Q: A bulky tryptophan on a β-strand is the landmark of this site. The target is the Holliday junction resolvasome RuvABC endonuclease subunit from Alphaproteobacteria, possibly one domain of it, and the binder is a 65-residue minibinder. These are the starting sequences.
Target: MTDTIVALDLGTKTGWAVHARGIITSGTLTMAAGRFDGGGMRFLKFRRWLDTLLAELGGEITALHFEAVRRHAGTDAAHVYGGLQAVLTSWCEEKQVPYSGVGVGVWKRHVVGKGNASKDDVKHELRRRGHDPADDNEADAIAIALWATETAGGVG
Starting binder: EANLARATPANDDVEFLDEVDVELPDDPDATYRARVFRDKDGEILLVLLREEGGNSFFEIFEVKQ

A model of the two together, with the target as the first chain:
Amino acid sequence: MTDTIVALDLGTKTGWAVHARGIITSGTLTMAAGRFDGGGMRFLKFRRWLDTLLAELGGEITALHFEAVRRHAGTDAAHVYGGLQAVLTSWCEEKQVPYSGVGVGVWKRHVVGKGNASKDDVKHELRRRGHDPADDNEADAIAIALWATETAGGVG
Amino acid sequence: EANLARATPANDDVEFLDEVDVELPDDPDATYRARVFRDKDGEILLVLLREEGGNSFFEIFEVKQ
């Protein structure tokens, strides 16, 4: 049994990264609702994406980690994060996928060496390690995946 | 393309070997790319990256020798 670790940076644009077989695969997920969609459609799209991801991974995820966020730029961002977290955690319970939130300082301290690292510090370190995230959301997800696979706190 | 997923070695035990564009006859409008790796045991891994509907997807295959 090989470990498969999923890392998510939840938001309107959600960064994702998967560590499997010594390879990190990553990207950004956009869950924009269409002009005529109801407000719940982004959450259905997210749940469908999770189902697809699980299937692509052969039906097994060893652990899923997401960034635990306590402060947001505004009320809309807080509502999007809370809704996505609710969908995610309920989906994990349904699929019996172990999950946890990780504080931003925890994964930054591991990956960069300091818990208050800037966005540029994170991207610089990831590029030094051979990764090339397209944006900050993907970058944070890759960093969470590296933390999860390189520390005892992220596995199991 | 900008929405295509990326795949890179997580550590020095895995080596990136090659990247190729993939044409799948059943869906000529989809964007596909394969990245090829060798793991620490010498096994060849192929990661198929695709973009569909503005979102990124991937699959990992082990190439049996």
């Amino acid at each position: 049994m090989t470990d498969t670790i999923v890392a998510l940076d939840l938001g309107t644009k959600t960064g994702w990264a998967v560590h499997a077989r010594g390879i990190i695969t990553s990207g950004t997920l956009t869950m924009a609702a269409g002009r005529f969609d109801g407000g719940g459609m982004r959450f259905l799209k997210f749940r469908r994406w999770l189902d697809t991801l699980l299937a692509e991974l052969g039906g097994e995820i060893t652990a899923l980690h997401f960034e635990a966020v306590r402060r947001h730029a505004g009320t809309d961002a807080a509502h999007v994060y809370g809704g996505l977290q609710a969908v995610l955690t309920s989906w994990c319970e349904e699929k019996q996928v172990p999950y946890s939130g990780v504080g931003v300082g925890v994964w930054k301290r591991h990956v960069v060496g300091k818990g208050n690292a800037s966005k540029d510090d994170v991207k610089h370190e990831l590029r030094r390690r051979g990764h090339d995230p397209a944006d900050d959301n993907e970058a944070d997800a890759i960093a969470i995946a590296l933390w999860a696979t390189e520390t005892a706190g992220g596995v199991g | 393309e900008a929405n295509l997923a990326r795949a890179t070695p997580a550590n020095d035990d895995v080596e990136f070997l090659d990247e190729v564009d993939v044409e799948l006859p059943d869906d000529p409008d989809a964007t596909y790319r394969a990245r090829v790796f060798r793991d620490k045991d010498g096994e060849i891994l192929l990661v198929l990256l695709r973009e569909e509907g503005g979102n990124s997807f991937f699959e990992i295959f082990e190439v049996k020798q």
What surrounds that tryptophan?

A: It is the target's W16. With the target's V18, T25, L53 and L57, it forms a greasy patch that holds the binder's F58. Nearby, the binder's R6, T8 and A10 pair backbone to backbone with the target's S26, I24 and G22. Farther along, the target's R21 offers positive charge and its I23 a small greasy surface. The structures and the binding outcomes discussed here are all computed; none is measured.

Q: Start with V14Q. V14 is in a binder loop and touches the target's G22. Is the V14Q variant predicted to out-bind the incumbent?

A: No, it is predicted to fall short, so V14 stays. Q14 reaches both G22 and I23 on the target, but the binder's L45 and V47 lose their contacts with I23. A polar side chain probably suits this greasy spot less well than valine.

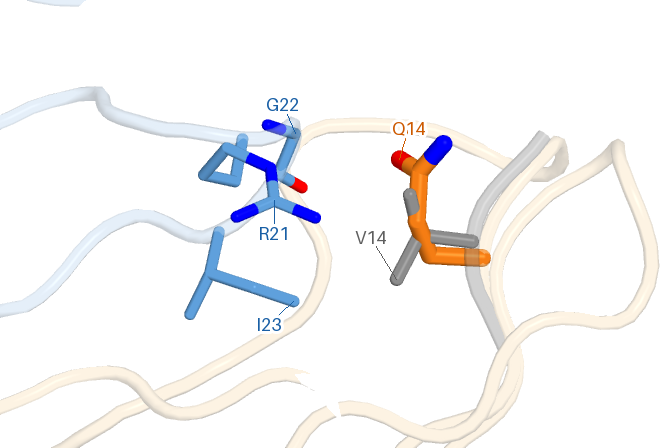
Close-up of V14Q beside the target's R21, G22 and I23, with the old side chain in gray, the new one in orange and the target's residues in blue. Each close-up shows one of several predicted models, with close polar atoms joined by dashes; some don't hold up in repeat predictions, and the text doesn't count them.

Q: Next, L45Y and F61P together. L45 lies on a strand against the target's R21 and I23; F61, also on a strand, has no steady target contact. Is binding predicted to tighten or loosen?

A: Loosen, by the look of it, so the incumbent is unchanged. Y45 keeps both contacts and adds a hydrogen bond to R21's backbone, but the binder's D39 loses its salt bridge with R21 and T8 its hydrogen bond to H131. Proline lacks a backbone NH, so P61 may disturb its strand, though the pair can't be separated.

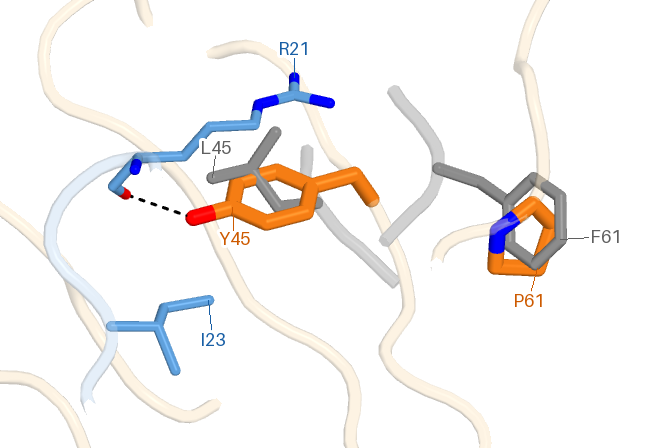
Close-up of L45Y, from the design that also carries F61P, with the target's R21 and I23.

Q: What about L45D alone, at that same contact with R21 and I23? Is it likely to make the binder stickier toward the target?

A: No, it is predicted to be less sticky, and L45 stays. D45 forms a salt bridge with the target's R21 but loses I23. The new charge pairing probably doesn't repay the lost greasy contact.

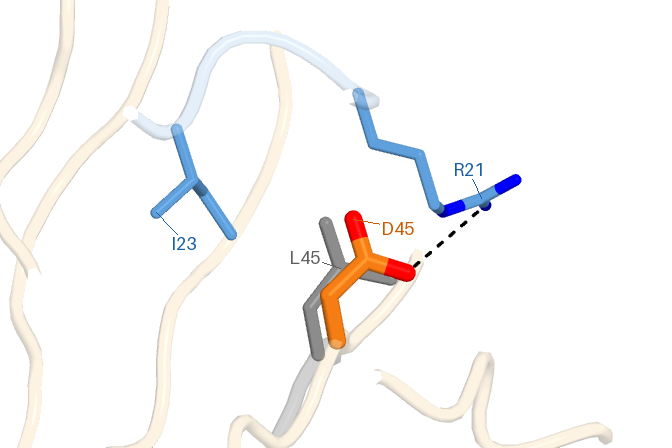
Close-up of L45D with the target's R21 and I23.

Q: Now F37Y with E59A. F37 sits on a strand against the target's I23, and E59, on another strand, only grazes the target's E56. Can this design out-bind the incumbent?

A: No, it is predicted to fall far short, and neither mutation is kept. Y37 still touches I23 and A59 still grazes E56; the one listed loss is T8's hydrogen bond to the target's H131. That hardly explains so large a drop, and the two mutations can't be told apart.

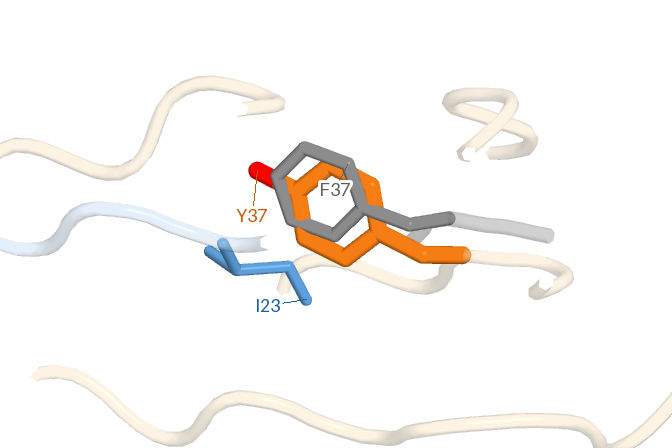
Close-up of F37Y with the target's I23.

Q: A10S and S56F come next. A10, in a loop, pairs with G22's backbone and touches the target's G22 and I24; S56, on a strand, rests against W16. Is binding predicted to tighten or loosen?

A: Loosen, so both old residues stay. S10 gains hydrogen bonds to H19 and to G22's backbone, while F56 covers W16, G27 and W49 on the target. Yet the binder's R50 loses its salt bridge with the target's E56, and N55 its contact with L29. The larger F56 may crowd its neighbours, but the pair hides which change matters.

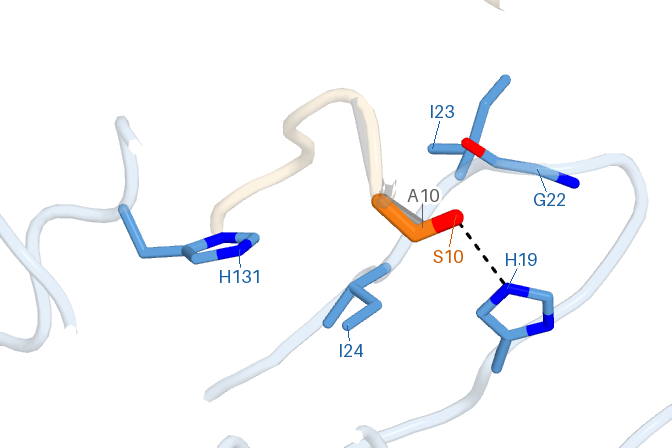
Close-up of A10S with the target's H19, G22, I23, I24 and H131.

Q: Then F37H with F58I. F37 touches the target's I23, and F58 fills the patch formed by W16, V18, T25, L53 and L57. Is this pair likely to make the binder stickier?

A: No, it is predicted to be much less sticky, and the incumbent stands. H37 still meets I23, but I58 loses L53. Isoleucine is smaller than phenylalanine and has no aromatic ring, so it probably fills the patch less well, though H37 may share the blame.

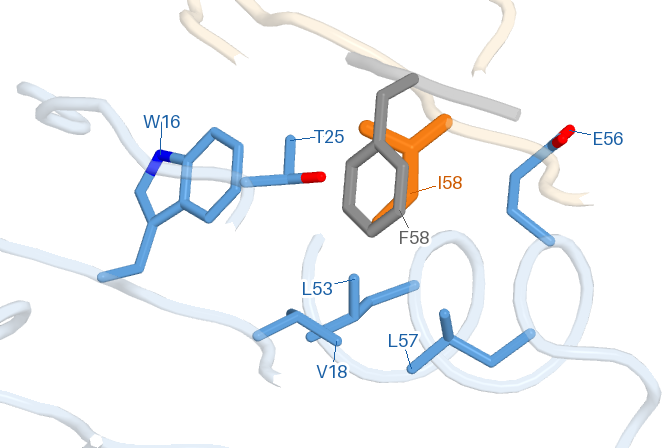
Close-up of F58I with the target's W16, V18, T25, L53, E56 and L57.

Q: A5P is a single mutation. A5 is in the loop before the first strand and touches W16. Can the A5P variant out-bind the incumbent?

A: Yes, it is predicted to, and it becomes the new incumbent. P5 still rests on W16, while the binder's R6 gives up contacts with D132 and A134, and N55 loses L29. The contacts therefore don't show the gain; proline's rigidity may help hold the loop in place.

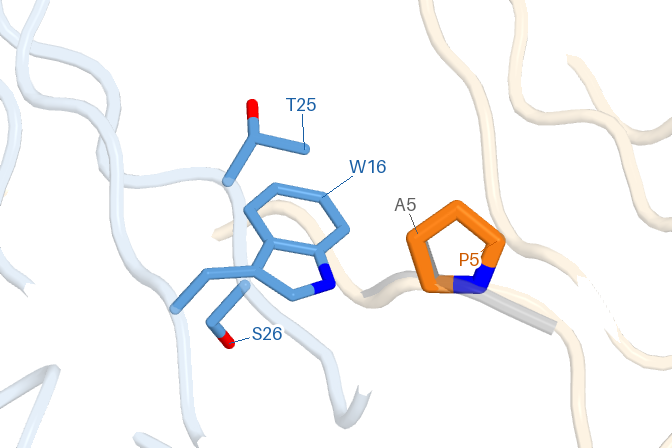
Close-up of A5P with the target's W16, T25 and S26.

Q: With P5 in place, take R6N and V14A. R6 pairs with S26's backbone and forms a salt bridge with the target's E138; V14 touches G22. Is binding predicted to tighten or loosen?

A: Loosen, so R6 and V14 remain. N6 keeps the backbone pairing but loses E138, and A14 still touches G22 while V47 loses I23. Losing the positive charge opposite E138 is a likely cost, though the smaller A14 could contribute.

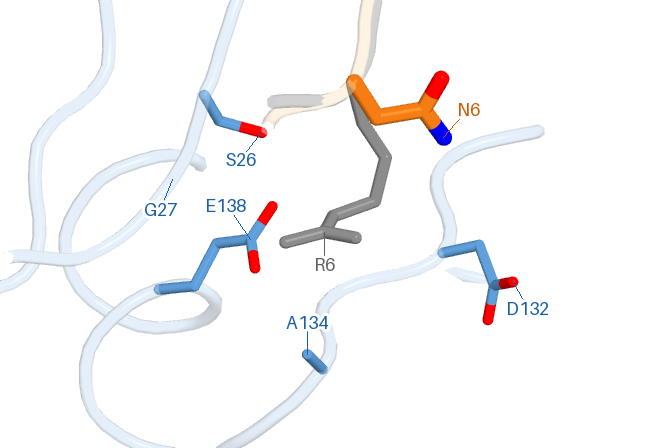
Close-up of R6N with the target's S26, G27, D132, A134 and E138.

Q: D39A removes a strand residue's salt bridge with the target's R21. Is it likely to make the binder stickier?

A: No, stickiness is predicted to stay about the same, and the incumbent keeps D39. A39 has no steady target contact. The salt bridge probably adds little overall, perhaps because the binder's E62 also pairs with R21.

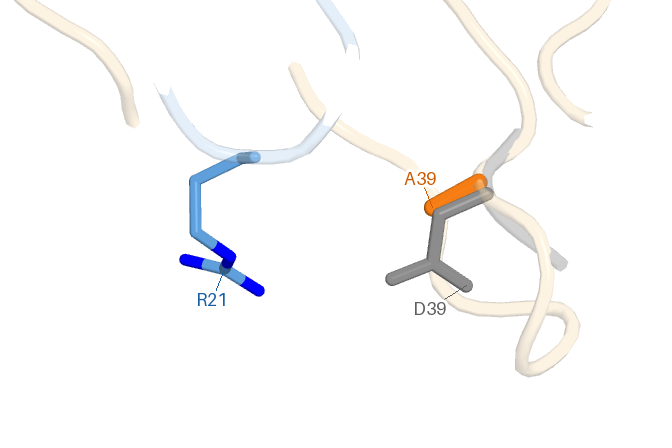
Close-up of D39A with the target's R21.

Q: R6K and L45Y are paired next. R6 bonds with S26 and E138, and L45 covers R21 and I23. Can this design out-bind the incumbent?

A: No, it is predicted to tie, so nothing is carried forward. K6 keeps the backbone pairing and the salt bridge with E138 and adds a hydrogen bond to D132's backbone. Y45 bonds to R21 but loses I23, and the binder's D39 and E62 both lose R21. Lysine's retained charge probably helps, but a tie for the pair doesn't prove either swap neutral.

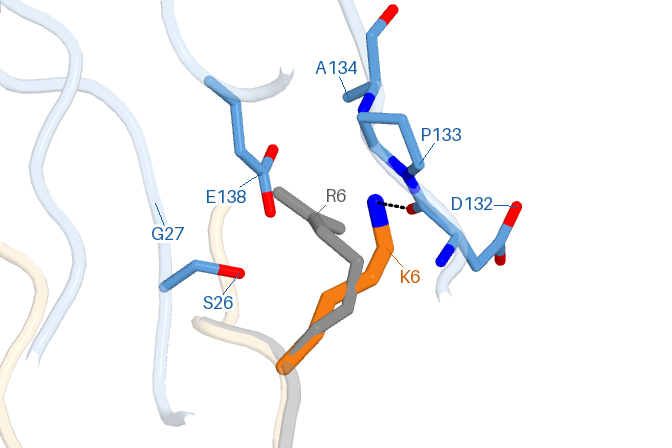
Close-up of R6K with the target's S26, G27, D132, P133, A134 and E138.

Q: P5H and E62D now. P5 rests on W16, and E62, on a strand, forms a salt bridge with R21. Is binding predicted to tighten or loosen?

A: Loosen, and by a wide margin, so P5 and E62 stay. H5 has no steady target contact, whereas D62 keeps its salt bridge with R21. The lost contact with W16 is the likelier cause, but the mutations come together.

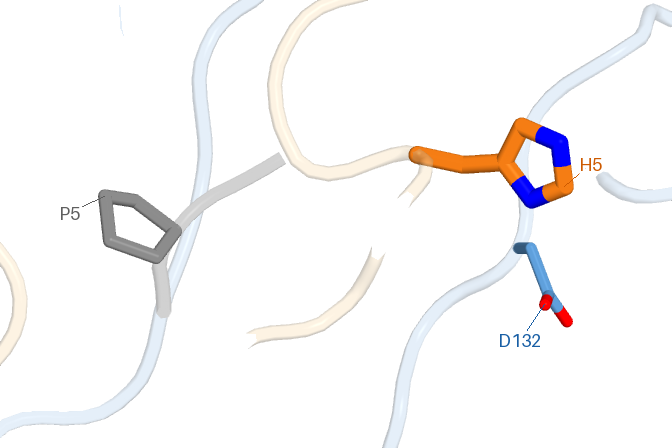
Close-up of P5H near the target's D132, with the old binder laid onto the new pose.

Q: Consider A2P with E59S. A2, in a loop, has no steady target contact, and E59 only grazes the target's E56. Is this design likely to be stickier?

A: Yes, it is predicted to be stickier, and both mutations join the incumbent. P2 still has no steady target contact, while S59 forms a hydrogen bond to E56. R6 also regains D132's backbone and A134. Replacing a negative residue beside a negative one probably eases repulsion, but A2P's share is unknown.

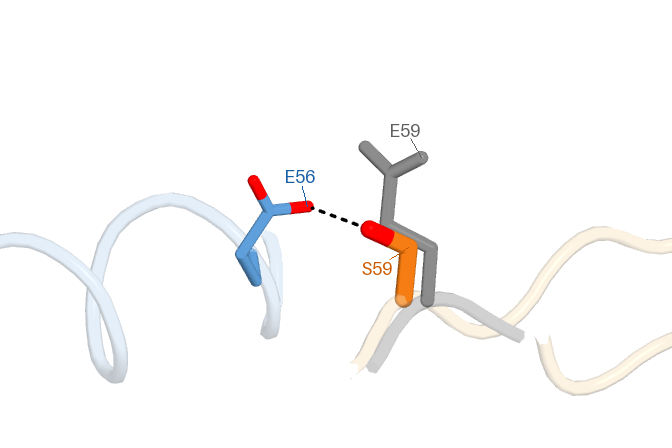
Close-up of E59S with the target's E56.

Q: On that background, S56T and F57T. S56 touches and hydrogen-bonds to W16, and its backbone bonds to W49; F57 covers W49 and T52. Can this design out-bind the incumbent?

A: Yes, it is predicted to, and it takes over as the incumbent. T56 keeps all of those bonds and adds one from its side chain to T28's backbone. T57 makes only slight contact with the target, while the binder's G54 gains backbone pairing with T30. The extra hydrogen bonds may outweigh F57's lost contact, though the pair isn't separated.

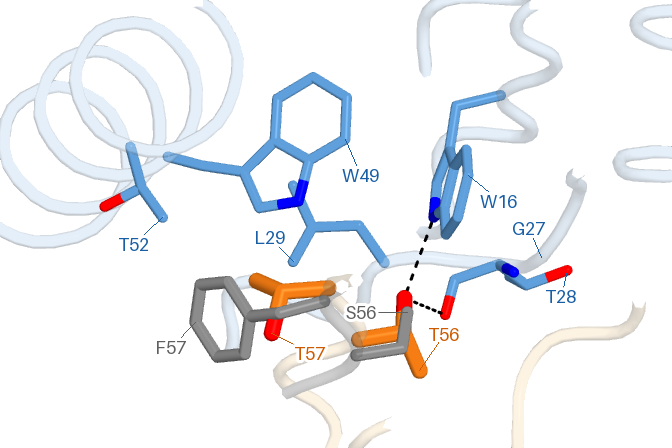
Close-up of S56T and F57T with the target's W16, G27, T28, L29, W49 and T52.

Q: What about L24I with D39T? L24 is in a loop without steady target contact, and D39 forms a salt bridge with R21. Is binding predicted to tighten or loosen?

A: Seemingly neither, so the incumbent is kept. I24 remains out of contact and T39 only brushes R21. The binder's E62 loses its salt bridge with R21 but E43 gains one, which may balance the charge.

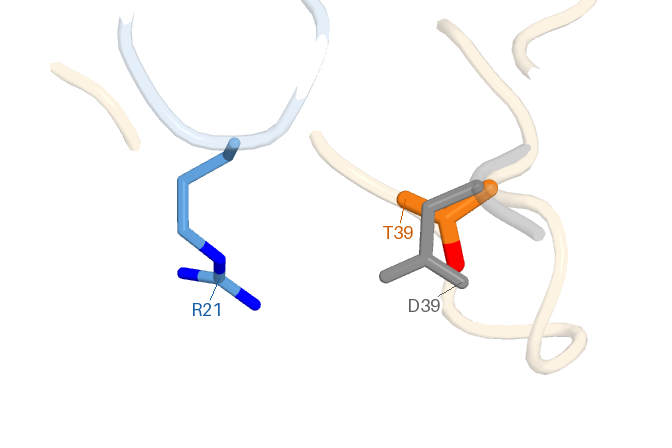
Close-up of D39T with the target's R21.

Q: D39T returns with N55I. D39 still pairs with R21, while N55, on a strand, lightly touches L29 and W49. Is this pair likely to make the binder stickier?

A: No, stickiness is predicted to be about unchanged, and neither mutation is adopted. I55 lightly touches L29, T30, M31 and W49, and E43 again replaces E62 at R21. Those extra contacts are slight, so a greasier residue probably gains little here.

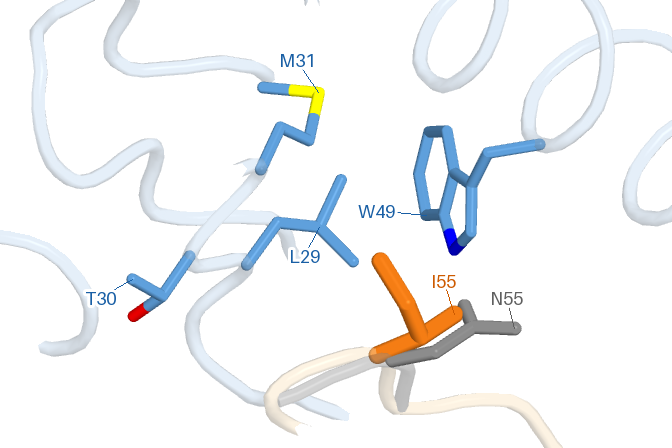
Close-up of N55I with the target's L29, T30, M31 and W49.

Q: Last, L45F with F58E. L45 covers R21 and I23, and F58 fills the patch around W16. Can this design out-bind the incumbent?

A: No, it is predicted to fall far short. The modelled pose is too uncertain to read new contacts for either residue. A negative charge is a poor match for the greasy patch that holds F58, which probably matters, but L45F can't be cleared.

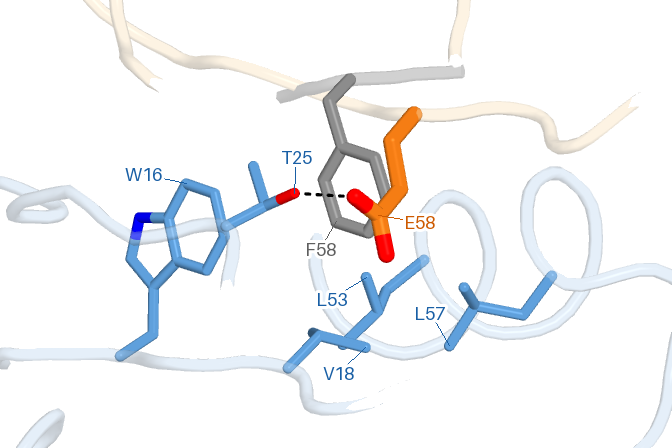
Close-up of F58E with the target's W16, V18, T25, L53 and L57.

Q: Which design is the overall best?

A: The one carrying A2P, A5P, S56T, F57T and E59S, predicted to bind far better than the start.
Final binder: EPNLPRATPANDDVEFLDEVDVELPDDPDATYRARVFRDKDGEILLVLLREEGGNTTFSIFEVKQ

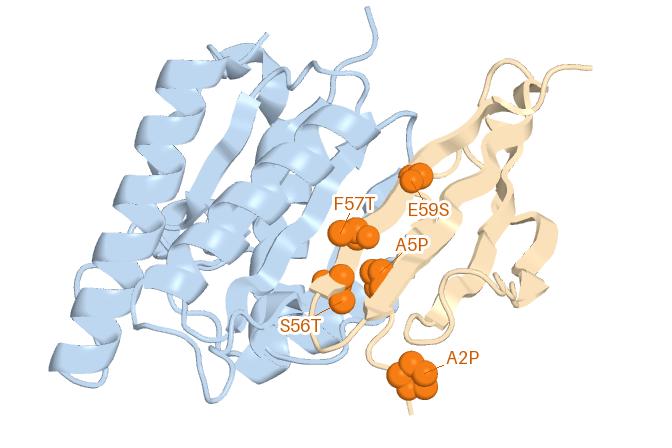
The whole final complex, with the target in pale blue, the binder in pale orange and the side chains that differ from the start as orange spheres.

Q: What does this target want from a binder?

A: The predictions favor a large aromatic at position 58, filling the patch around W16; isoleucine and glutamate both do badly there, though always alongside another mutation. They favor proline at 5, against W16, and small hydroxyl residues at 56 and 59, with the caveat that 56 and 59 were only changed in pairs. Position 6 wants positive charge facing E138.

Around I23, keep greasy side chains: valine at 14, leucine at 45 and phenylalanine at 37. The evidence is clearest against glutamine at 14 and aspartate at 45, each tested alone; tyrosine at 45 gives mixed results in pairs. Position 39 is tolerant, since losing its salt bridge with R21 costs little. Avoid putting charge into the greasy patches, and don't count on a new salt bridge or hydrogen bond to make up for lost packing.